Engineer: The surface our nanobody covers is mostly β-strands, with some adjoining loop, on a DRBM domain-containing protein from Rhizoctonia solani.

Target: MTRFYTRIYTPSRTSGYRDQLNVWSDRVHIGHIQFTTQGFYHQTDQMQYQAIPFFPQIINYGDRYQAHGQSDLDAKRLSLSRISQDRLSVDTGSIIFDHLSNVPGSVVLQPRLIMYGAEESLVDPYVIGWGTSKRKAEENAAEKLLTSRRYCFY

Starting nanobody: QVQLQESGGGLVQAGGSLRLSCAASGRTSRIIAMGWFRQAPGKEREFVAAIAWIGDGTNYADSVKGRFTISRDNAKNTVYLQMNSLKPEDTAVYYCAARTARSRDDDYDYWGQGTQVTVSS

Predicted starting complex, target first:
């Protein structure tokens, strides 16, 4: 059953980020995110560990539901109408829209309709973790994944 | 499914320099680090240098620090080892290695065939 995710997962302030990442992955019914680590001298003369998460491919199905309007509201309503006509399994009230164009009087929006693919892909270097231990590096990578607003949807 | 091809080995006098290259081909999109190892006759293979493929960071064996420099060109999928101030004890077969996301033991998954470096007195 294909399910589209539309909400950004927000981690608890009081829990560890790897734990929150596992809570999120359980919620969306994918496997726990695995990490690989290696030690390097990175920007310091002390050994640091790099942690790289292996994350499923993120697929945005929402390119089919782009809409143009004179305002955000107009474009959003048109996009939602098309989504409703296709009867997608999605909570339309929770859909986030991205601007493809935002010129006064001419707005183009694209909804986020997220799926996770079966194959892993390499993450953006931005979300690579670093720390003085393997565990700290993994926590840093998990923090970046959860706080970037680009990886963890539900 | 990654293939590694070393080049640049050869015979050099002590105090001289060589530059090794290693080109990666195949399914290179999952490479996260590359490195160089060496094995002298009758000895165990030993770590020489590594470079992060994503982000930055390097690591060198103590025996080569200050003399060897690892670098990369991601557009060419190639890692380099600049070897300066070569000593006879640097004589070995040098292997390029690549590490991918699937390595669970911090080991390198793919290895080249090796290139001989011989440093004469």
């Amino acid at each position: 059953m294909t399910r589209f995710y539309t909400r950004i997962y927000t981690p608890s302030r009081t829990s560890g980020y790897r734990d929150q990442l596992n809570v999120w992955s359980d919620r969306v019914h994918i496997g726990h995110i695995q990490f690989t680590t290696q030690g390097f001298y990175h920007q310091t003369d002390q050994m640091q560990y790099q942690a790289i998460p292996f994350f499923p491919q993120i697929i945005n199905y929402g390119d089919r539901y782009q809409a143009h309007g004179q305002s955000d509201l107009d474009a959003k309503r048109l996009s939602l109408s098309r989504i409703s006509q296709d009867r997608l399994s999605v909570d339309t009230g929770s859909i986030i829209f991205d601007h493809l164009s935002n010129v006064p009087g001419s707005v183009v929006l694209q909804p986020r309709l997220i799926m996770y693919g079966a194959e892993e892909s390499l993450v953006d270097p931005y979300v690579i973790g670093w720390g003085t231990s393997k565990r700290k590096a993994e926590e840093n990578a998990a923090e970046k994944l959860l706080t970037s607003r680009r990886y963890c949807f539900y | 499914q990654v293939q590694l091809q070393e080049s640049g080995g050869g015979l050099v006098q002590a105090g001289g320099s060589l530059r090794l290259s290693c080109a990666a081909s195949g399914r290179t999109s999952r490479i996260i680090a590359m490195g160089w190892f060496r094995q002298a006759p009758g000895k165990e293979r030993e770590f020489v240098a590594a470079i992060a493929w994503i982000g930055d960071g390097t690591n060198y064996a103590d025996s080569v620090k200050g003399r060897f420099t690892i670098s990369r060109d991601n557009a060419k999928n190639t890692v380099y080892l600049q070897m300066n101030s070569l000593k006879p004890e640097d004589t070995a077969v040098y292997y390029c290695a690549a590490r991918t996301a699937r390595s669970r033991d911090d080991d390198y998954d793919y290895w080249g065939q090796g290139t001989q470096v011989t440093v004469s007195s």

How does it sit there?

Analyst: Structures and binding changes here are all computed, with nothing measured. Numbering runs sequentially along each chain. In CDR1, Arg30 pairs with target Glu120. In CDR2, Ile54 rests on target Ile52, Leu122, Pro125 and Ile128, while Thr58 bonds backbone to backbone with target Tyr41. CDR3 reaches target Thr36, Gln38, Phe54 and Lys134.

Engineer: What does I31L/I51M/G57I do?

Analyst: Predicted affinity is far lower. Binder Ile31 grazes target Leu122, and binder Ile51 and Gly57 graze target Phe40. The mutant cannot be placed reliably, so its contacts offer no explanation.

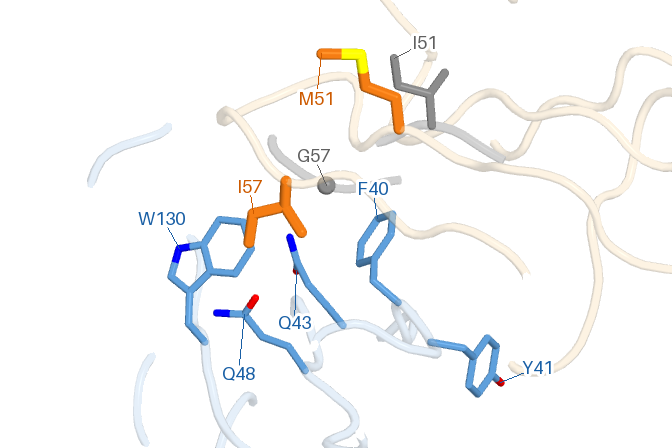
G57I and I51M near target Phe40, Tyr41 and Trp130, with old side chains gray, new ones orange and target residues blue. In every panel, a dashed line is a polar contact in that particular model; the text counts only contacts that most of the models share.

Engineer: And S29N/I32E/G57R?

Analyst: A large predicted loss, with no dependable pose. Binder Ile32 lies against target Ile52, where a charged glutamate may be unwelcome, but the lightly contacting Ser29 and Gly57 change too.

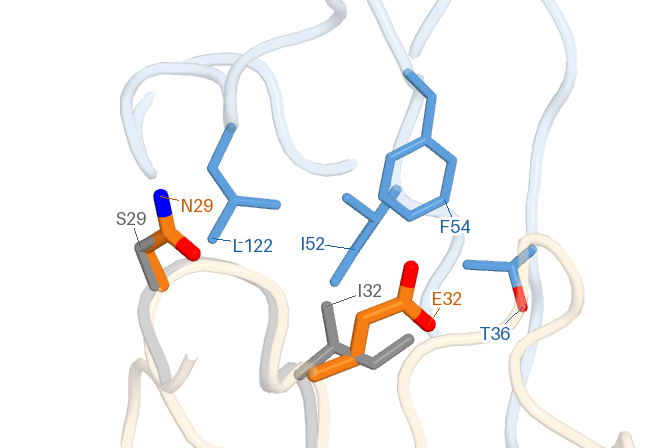
I32E and S29N laid onto the parent's pose, near target Ile52, Phe54 and Leu122.

Engineer: What about I32W/A50M/I51L/Y108W?

Analyst: Predicted affinity is about level, so the parent sequence stays. Binder Trp32 extends beyond target Ile52 to Thr36, Gln38 and Val123, and binder Met50 settles against target Gln38 and Phe40. However, the pose shifts, Trp108 lacks tyrosine's hydrogen bond to target Gln38, and binder Arg99 loses its bond to target Thr36. Gains and losses may cancel.

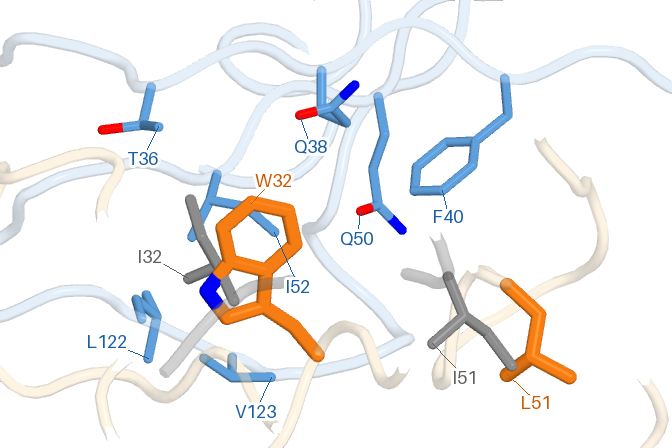
I32W and I51L near target Thr36, Phe40, Ile52 and Val123.

Engineer: How does I32M/G57I/S103D fare?

Analyst: It is expected to hurt badly. Methionine keeps binder position 32 hydrophobic, Ile57 adds bulk beside target Phe40 and Tyr41, and Asp103 adds charge near target Thr36. Without a trustworthy pose, I cannot separate their effects.

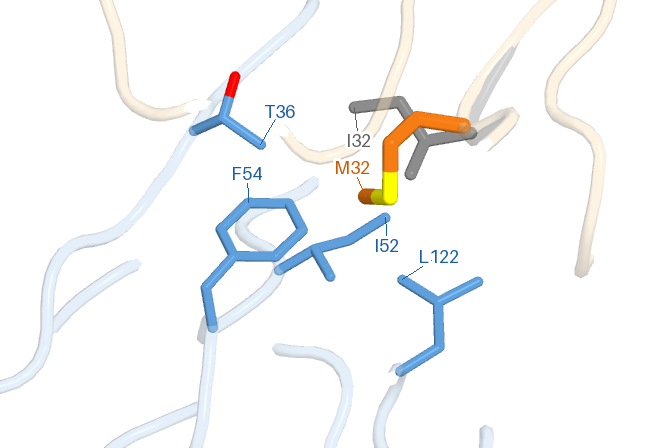
I32M laid onto the parent's pose, near target Thr36, Ile52 and Phe54.

Engineer: And I51F/D56N/G57P/N59E, all in CDR2?

Analyst: That mutant is much less likely to bind, by the model, and its placement is uncertain. In the parent sequence, Asp56 hydrogen-bonds to target His42 and Asn59 leans on target Tyr41. Proline restricts the backbone and might disturb the neighbouring pairing through binder Thr58.

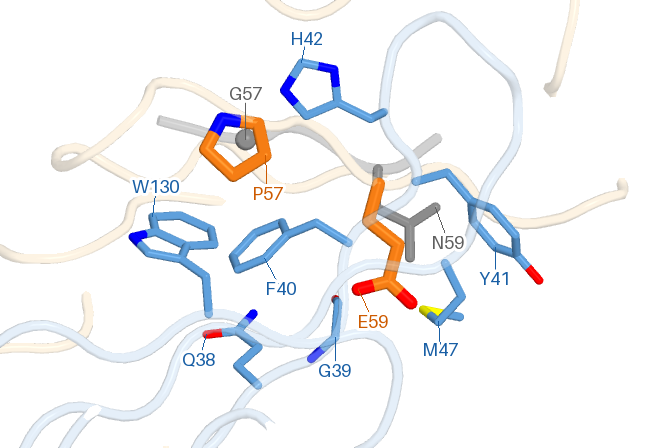
N59E and G57P near target Phe40, Tyr41 and His42.

Engineer: What comes of A101S?

Analyst: A predicted gain, making this the parent sequence. Binder Ala101 sits against target Phe54, whereas serine only skims Thr36, Phe54 and Leu122. The edit acts alone, yet these lighter contacts do not explain the benefit.

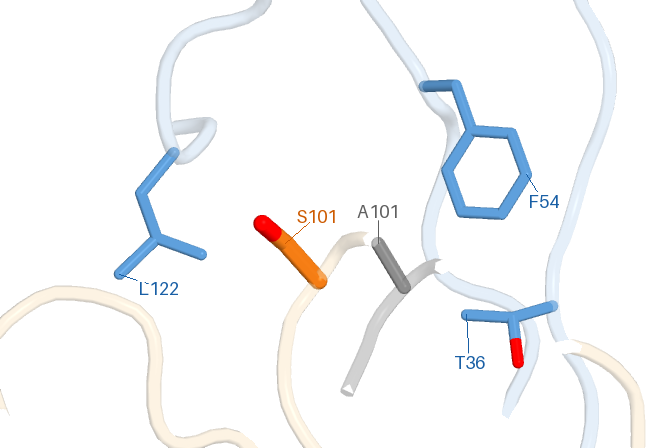
A101S near target Thr36, Phe54 and Leu122.

Engineer: Next, R30K/G57A/D105N/Y108T?

Analyst: It is expected to reduce affinity sharply, and no reliable pose emerges. In the parent sequence, Arg30 bonds to target Glu120's backbone, Asp105 engages target Thr37 and Lys134, and Tyr108 bonds to target Gln38. Neutral asparagine cannot keep the Lys134 salt bridge, though any of these edits could be responsible.

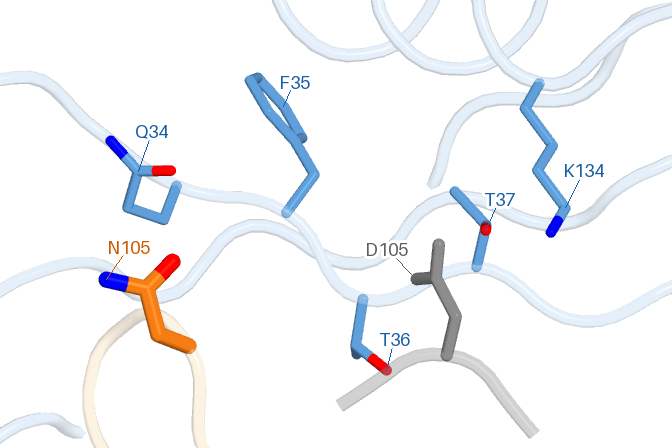
D105N laid onto the parent's pose, near target Thr37 and Lys134.

Engineer: What about R30P/A50F/D56N/R104H?

Analyst: Predicted affinity falls steeply. Proline cannot donate the hydrogen bond that binder Arg30 gives target Glu120, and phenylalanine may crowd the space by target Gln38 and Phe40. The other replaced residues make only faint contact. With the pose unresolved, these are guesses.

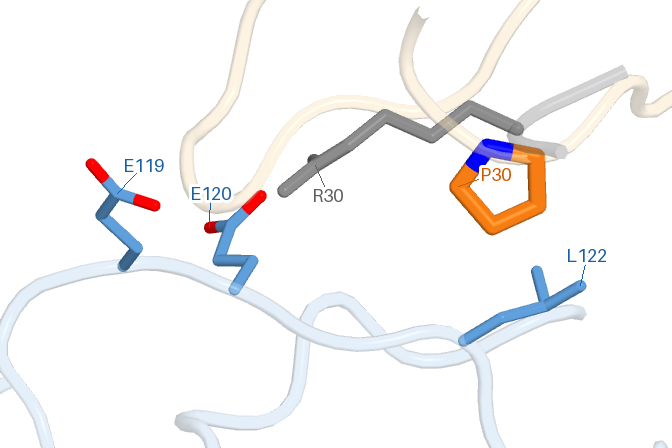
R30P laid onto the parent's pose, near target Glu119, Glu120 and Leu122.

Engineer: And S29N/I32Y/A33T/R102K?

Analyst: This is expected to enhance affinity and becomes the parent sequence. Where binder Ile32 meets target Ile52, tyrosine's broad ring also covers Thr36, Phe54 and Ser121. Binder Thr33 gains a hydrogen bond to target Gln38. Binder Lys102 lies along target Gln34 and Phe54 and forms a salt bridge with Glu119, where arginine had only glancing contacts. Asn29 stays peripheral, while Arg30 now pairs with target Glu120's charge and bonds to Ser121. No single edit can claim the credit.

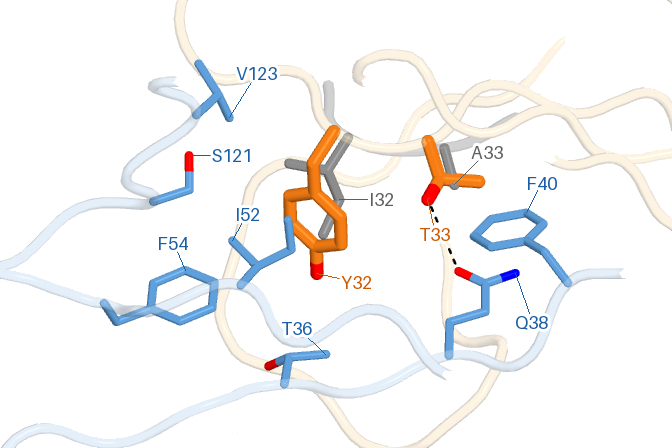
I32Y and A33T near target Thr36, Gln38, Ile52 and Phe54.

Engineer: How about N29D/R30G/A50D/D106Y?

Analyst: The predicted loss is large. Binder Gly30 gives up arginine's links to target Glu120 and Ser121, and binder Tyr32 slips off target Thr36, Phe54 and Ser121. A new hydrogen bond from binder Asp50 to target Gln38 apparently cannot compensate. Asp29 and Tyr106 make little or no contact.

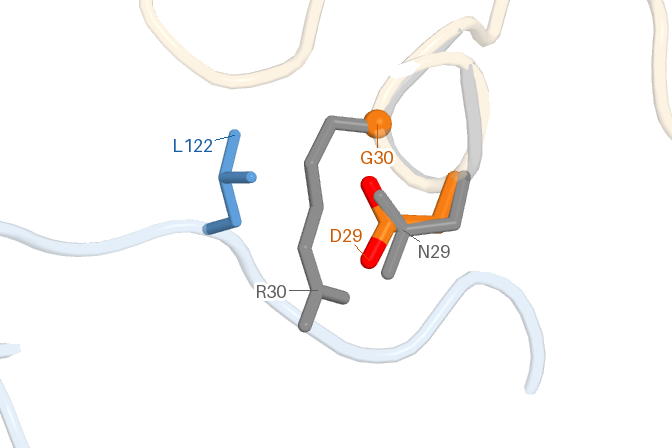
R30G and N29D near target Leu122, with the old binder laid onto the new pose.

Engineer: What does M34I/A52Q/S103T give?

Analyst: Predicted affinity is higher, and these edits join the parent sequence. Binder Gln52 keeps alanine's contact with target Phe40 and stretches to Gln50 and Trp130, plausibly filling spare room. Binder Ile34 has no lasting target contact, and Thr103, like serine, only brushes target Thr36. Elsewhere, binder Tyr32 gains target Val123 and Asn59 gains Phe40, while Thr33 loses its bond to Gln38. Gln52 is the visible candidate, but it is not isolated.

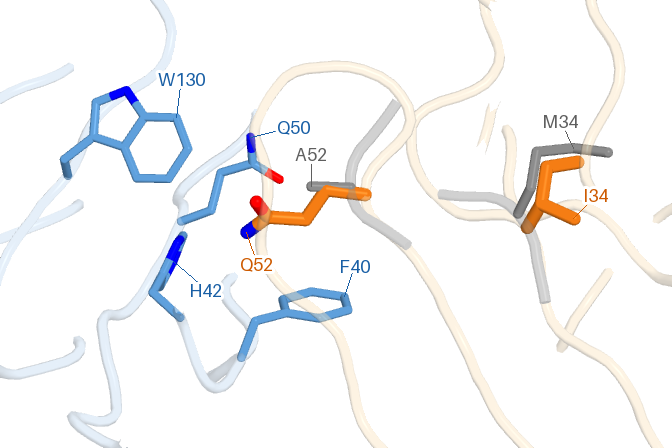
A52Q and M34I near target Phe40, Gln50 and Trp130.

Engineer: And G57A by itself?

Analyst: It is expected to hurt severely, leaving no credible pose. Binder Gly57 only skirts target Phe40, Tyr41 and His42, yet an added methyl group is enough. I infer that the loop needs glycine's backbone freedom or has no room for a side chain. That fits the earlier predicted losses in every mutant with isoleucine, arginine, proline or alanine here.

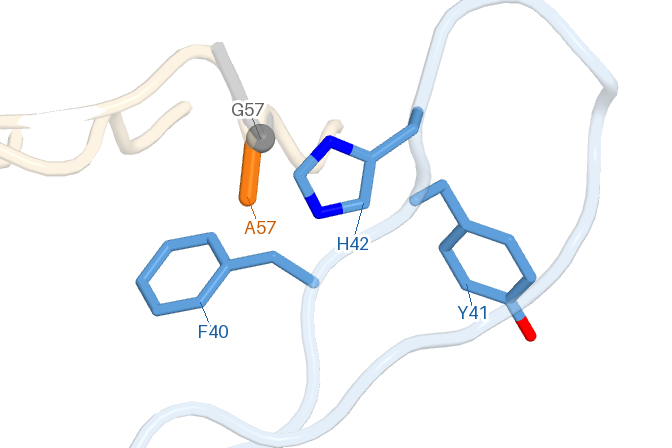
G57A laid onto the parent's pose, near target Phe40, Tyr41 and His42.

Engineer: What about Y32A alone?

Analyst: Predicted affinity is much lower. Binder Tyr32 spans target Thr36, Ile52, Phe54, Ser121 and Val123, while alanine scarcely reaches Ile52. Binder Ile54 picks up Val123, but the largely hydrophobic patch seems to need the cover that the ring provides.

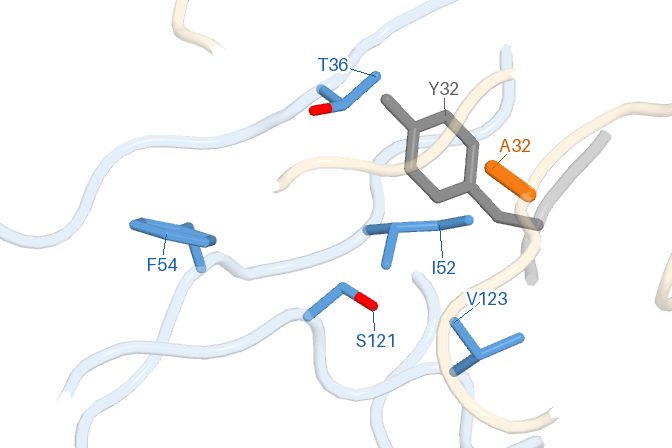
Y32A near target Thr36, Ile52, Phe54, Ser121 and Val123.

Engineer: Then T33P/I54T/N59H/T103I?

Analyst: Binding is far less likely, by the model, with no settled pose. Binder Ile54 rests on target Pro125 and Ile128, which would suit smaller, polar threonine less well. Binder Asn59 bonds to target Gly39's backbone and touches Phe40, a fit histidine may not match. The lightly contacting threonines change too, so the cause stays open.

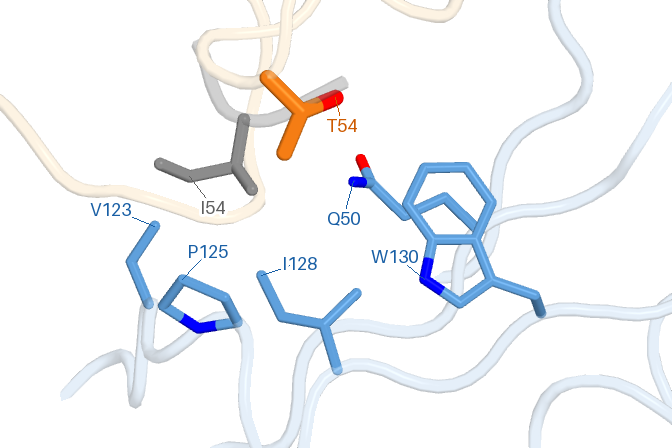
I54T laid onto the parent's pose, near target Gln50, Pro125 and Ile128.

Engineer: And Y32I/G55S/T100S/K102R?

Analyst: A heavy predicted loss, and the placement is unreliable. Restoring binder Ile32 and Arg102 may forfeit the ring's coverage and lysine's fit against target Glu119. But binder Gly55, near target Trp130, and Thr100, whose backbone bonds to target Ser121, also change.

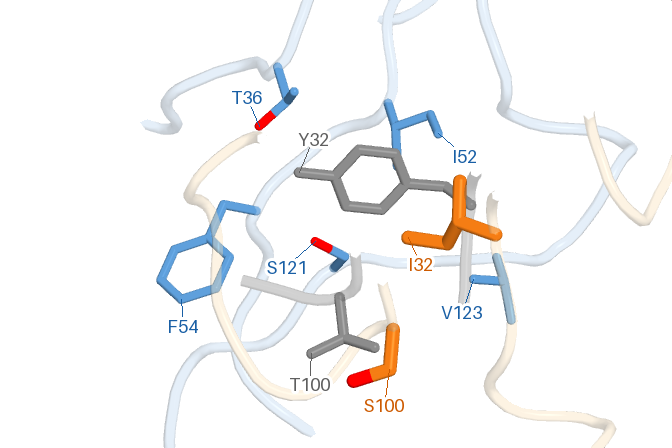
Y32I and T100S near target Ile52, Phe54, Ser121 and Val123.

Engineer: What happens with T100E/K102I/T103Y?

Analyst: Affinity is expected to drop sharply. Binder Ile102 cannot form lysine's salt bridge with target Glu119, Glu100 brings negative charge toward that acidic stretch, and Tyr103 adds bulk near target Thr36. No firm pose is available to confirm any of this.

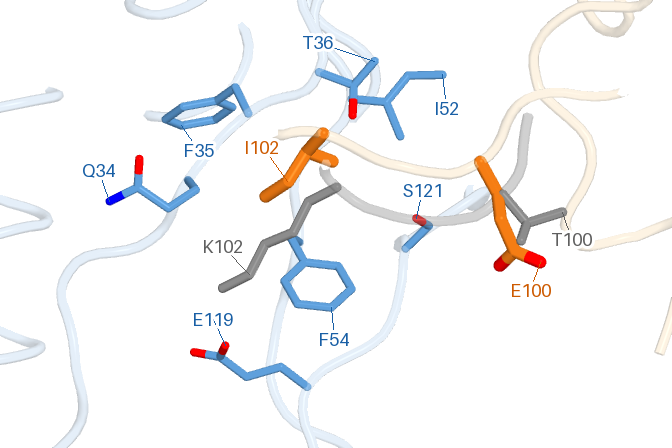
K102I and T100E near target Gln34, Phe54, Glu119 and Ser121.

Engineer: And R30K/Y32F/T58V/S101Y?

Analyst: Another large predicted loss, without a convincing pose. Binder Lys30 keeps the charge facing target Glu120, Phe32 keeps the ring, and Val58 could still pair its backbone with target Tyr41. Binder Tyr101 is much bulkier than the serine beside target Phe54. Crowding is possible, but the subtler edits cannot be cleared.

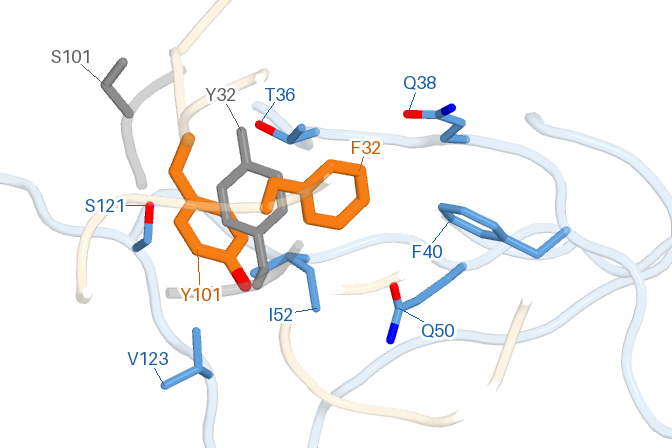
Y32F and S101Y near target Thr36, Ile52, Ser121 and Val123.

Engineer: Which design comes out best overall?

Analyst: The one carrying S29N/I32Y/A33T/M34I/A52Q/A101S/R102K/S103T. Its predicted affinity is far higher than the start's, and its interface is modelled with confidence.

Final nanobody: QVQLQESGGGLVQAGGSLRLSCAASGRTNRIYTIGWFRQAPGKEREFVAAIQWIGDGTNYADSVKGRFTISRDNAKNTVYLQMNSLKPEDTAVYYCAARTSKTRDDDYDYWGQGTQVTVSS

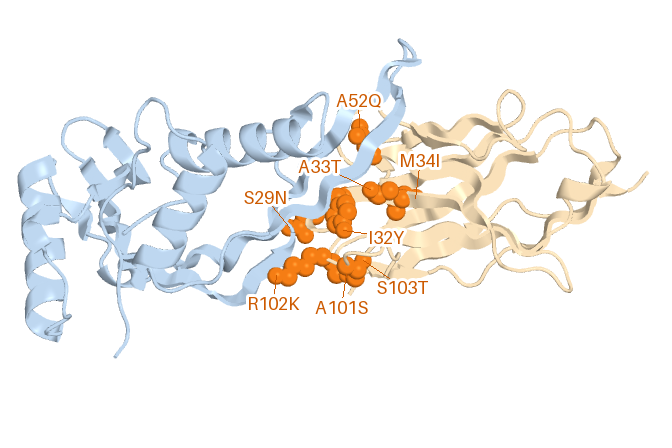
The whole final complex, with the target pale blue, the binder pale orange and side chains that differ from the start as orange spheres.

Engineer: So what does this target want from a binder?

Analyst: The predictions favor a broad side chain at binder position 32, here tyrosine, over the patch around target Ile52 and Phe54. They favor positive charges beside it, with binder Arg27 and Arg30 meeting target Glu120 and Lys102 meeting Glu119. Binder Thr100 bonds through its backbone to target Ser121, Arg99 bonds to target Gln38, and serine is preferred to alanine at binder position 101.

In CDR2, they favor Gly57 beside Thr58 and Asn59, which bond to the target backbone at Tyr41 and Gly39. Hydrophobic binder Ile54 covers target Pro125 and Ile128, and the long side chain of binder Gln52 reaches target Phe40, Gln50 and Trp130.

The clearest things to avoid are a side chain at binder position 57 and shrinking Tyr32 to alanine, since G57A and Y32A each bring a large predicted loss alone. Replacing binder Arg30, Ile54 or Lys102 also looks risky, although that evidence comes only from combined edits.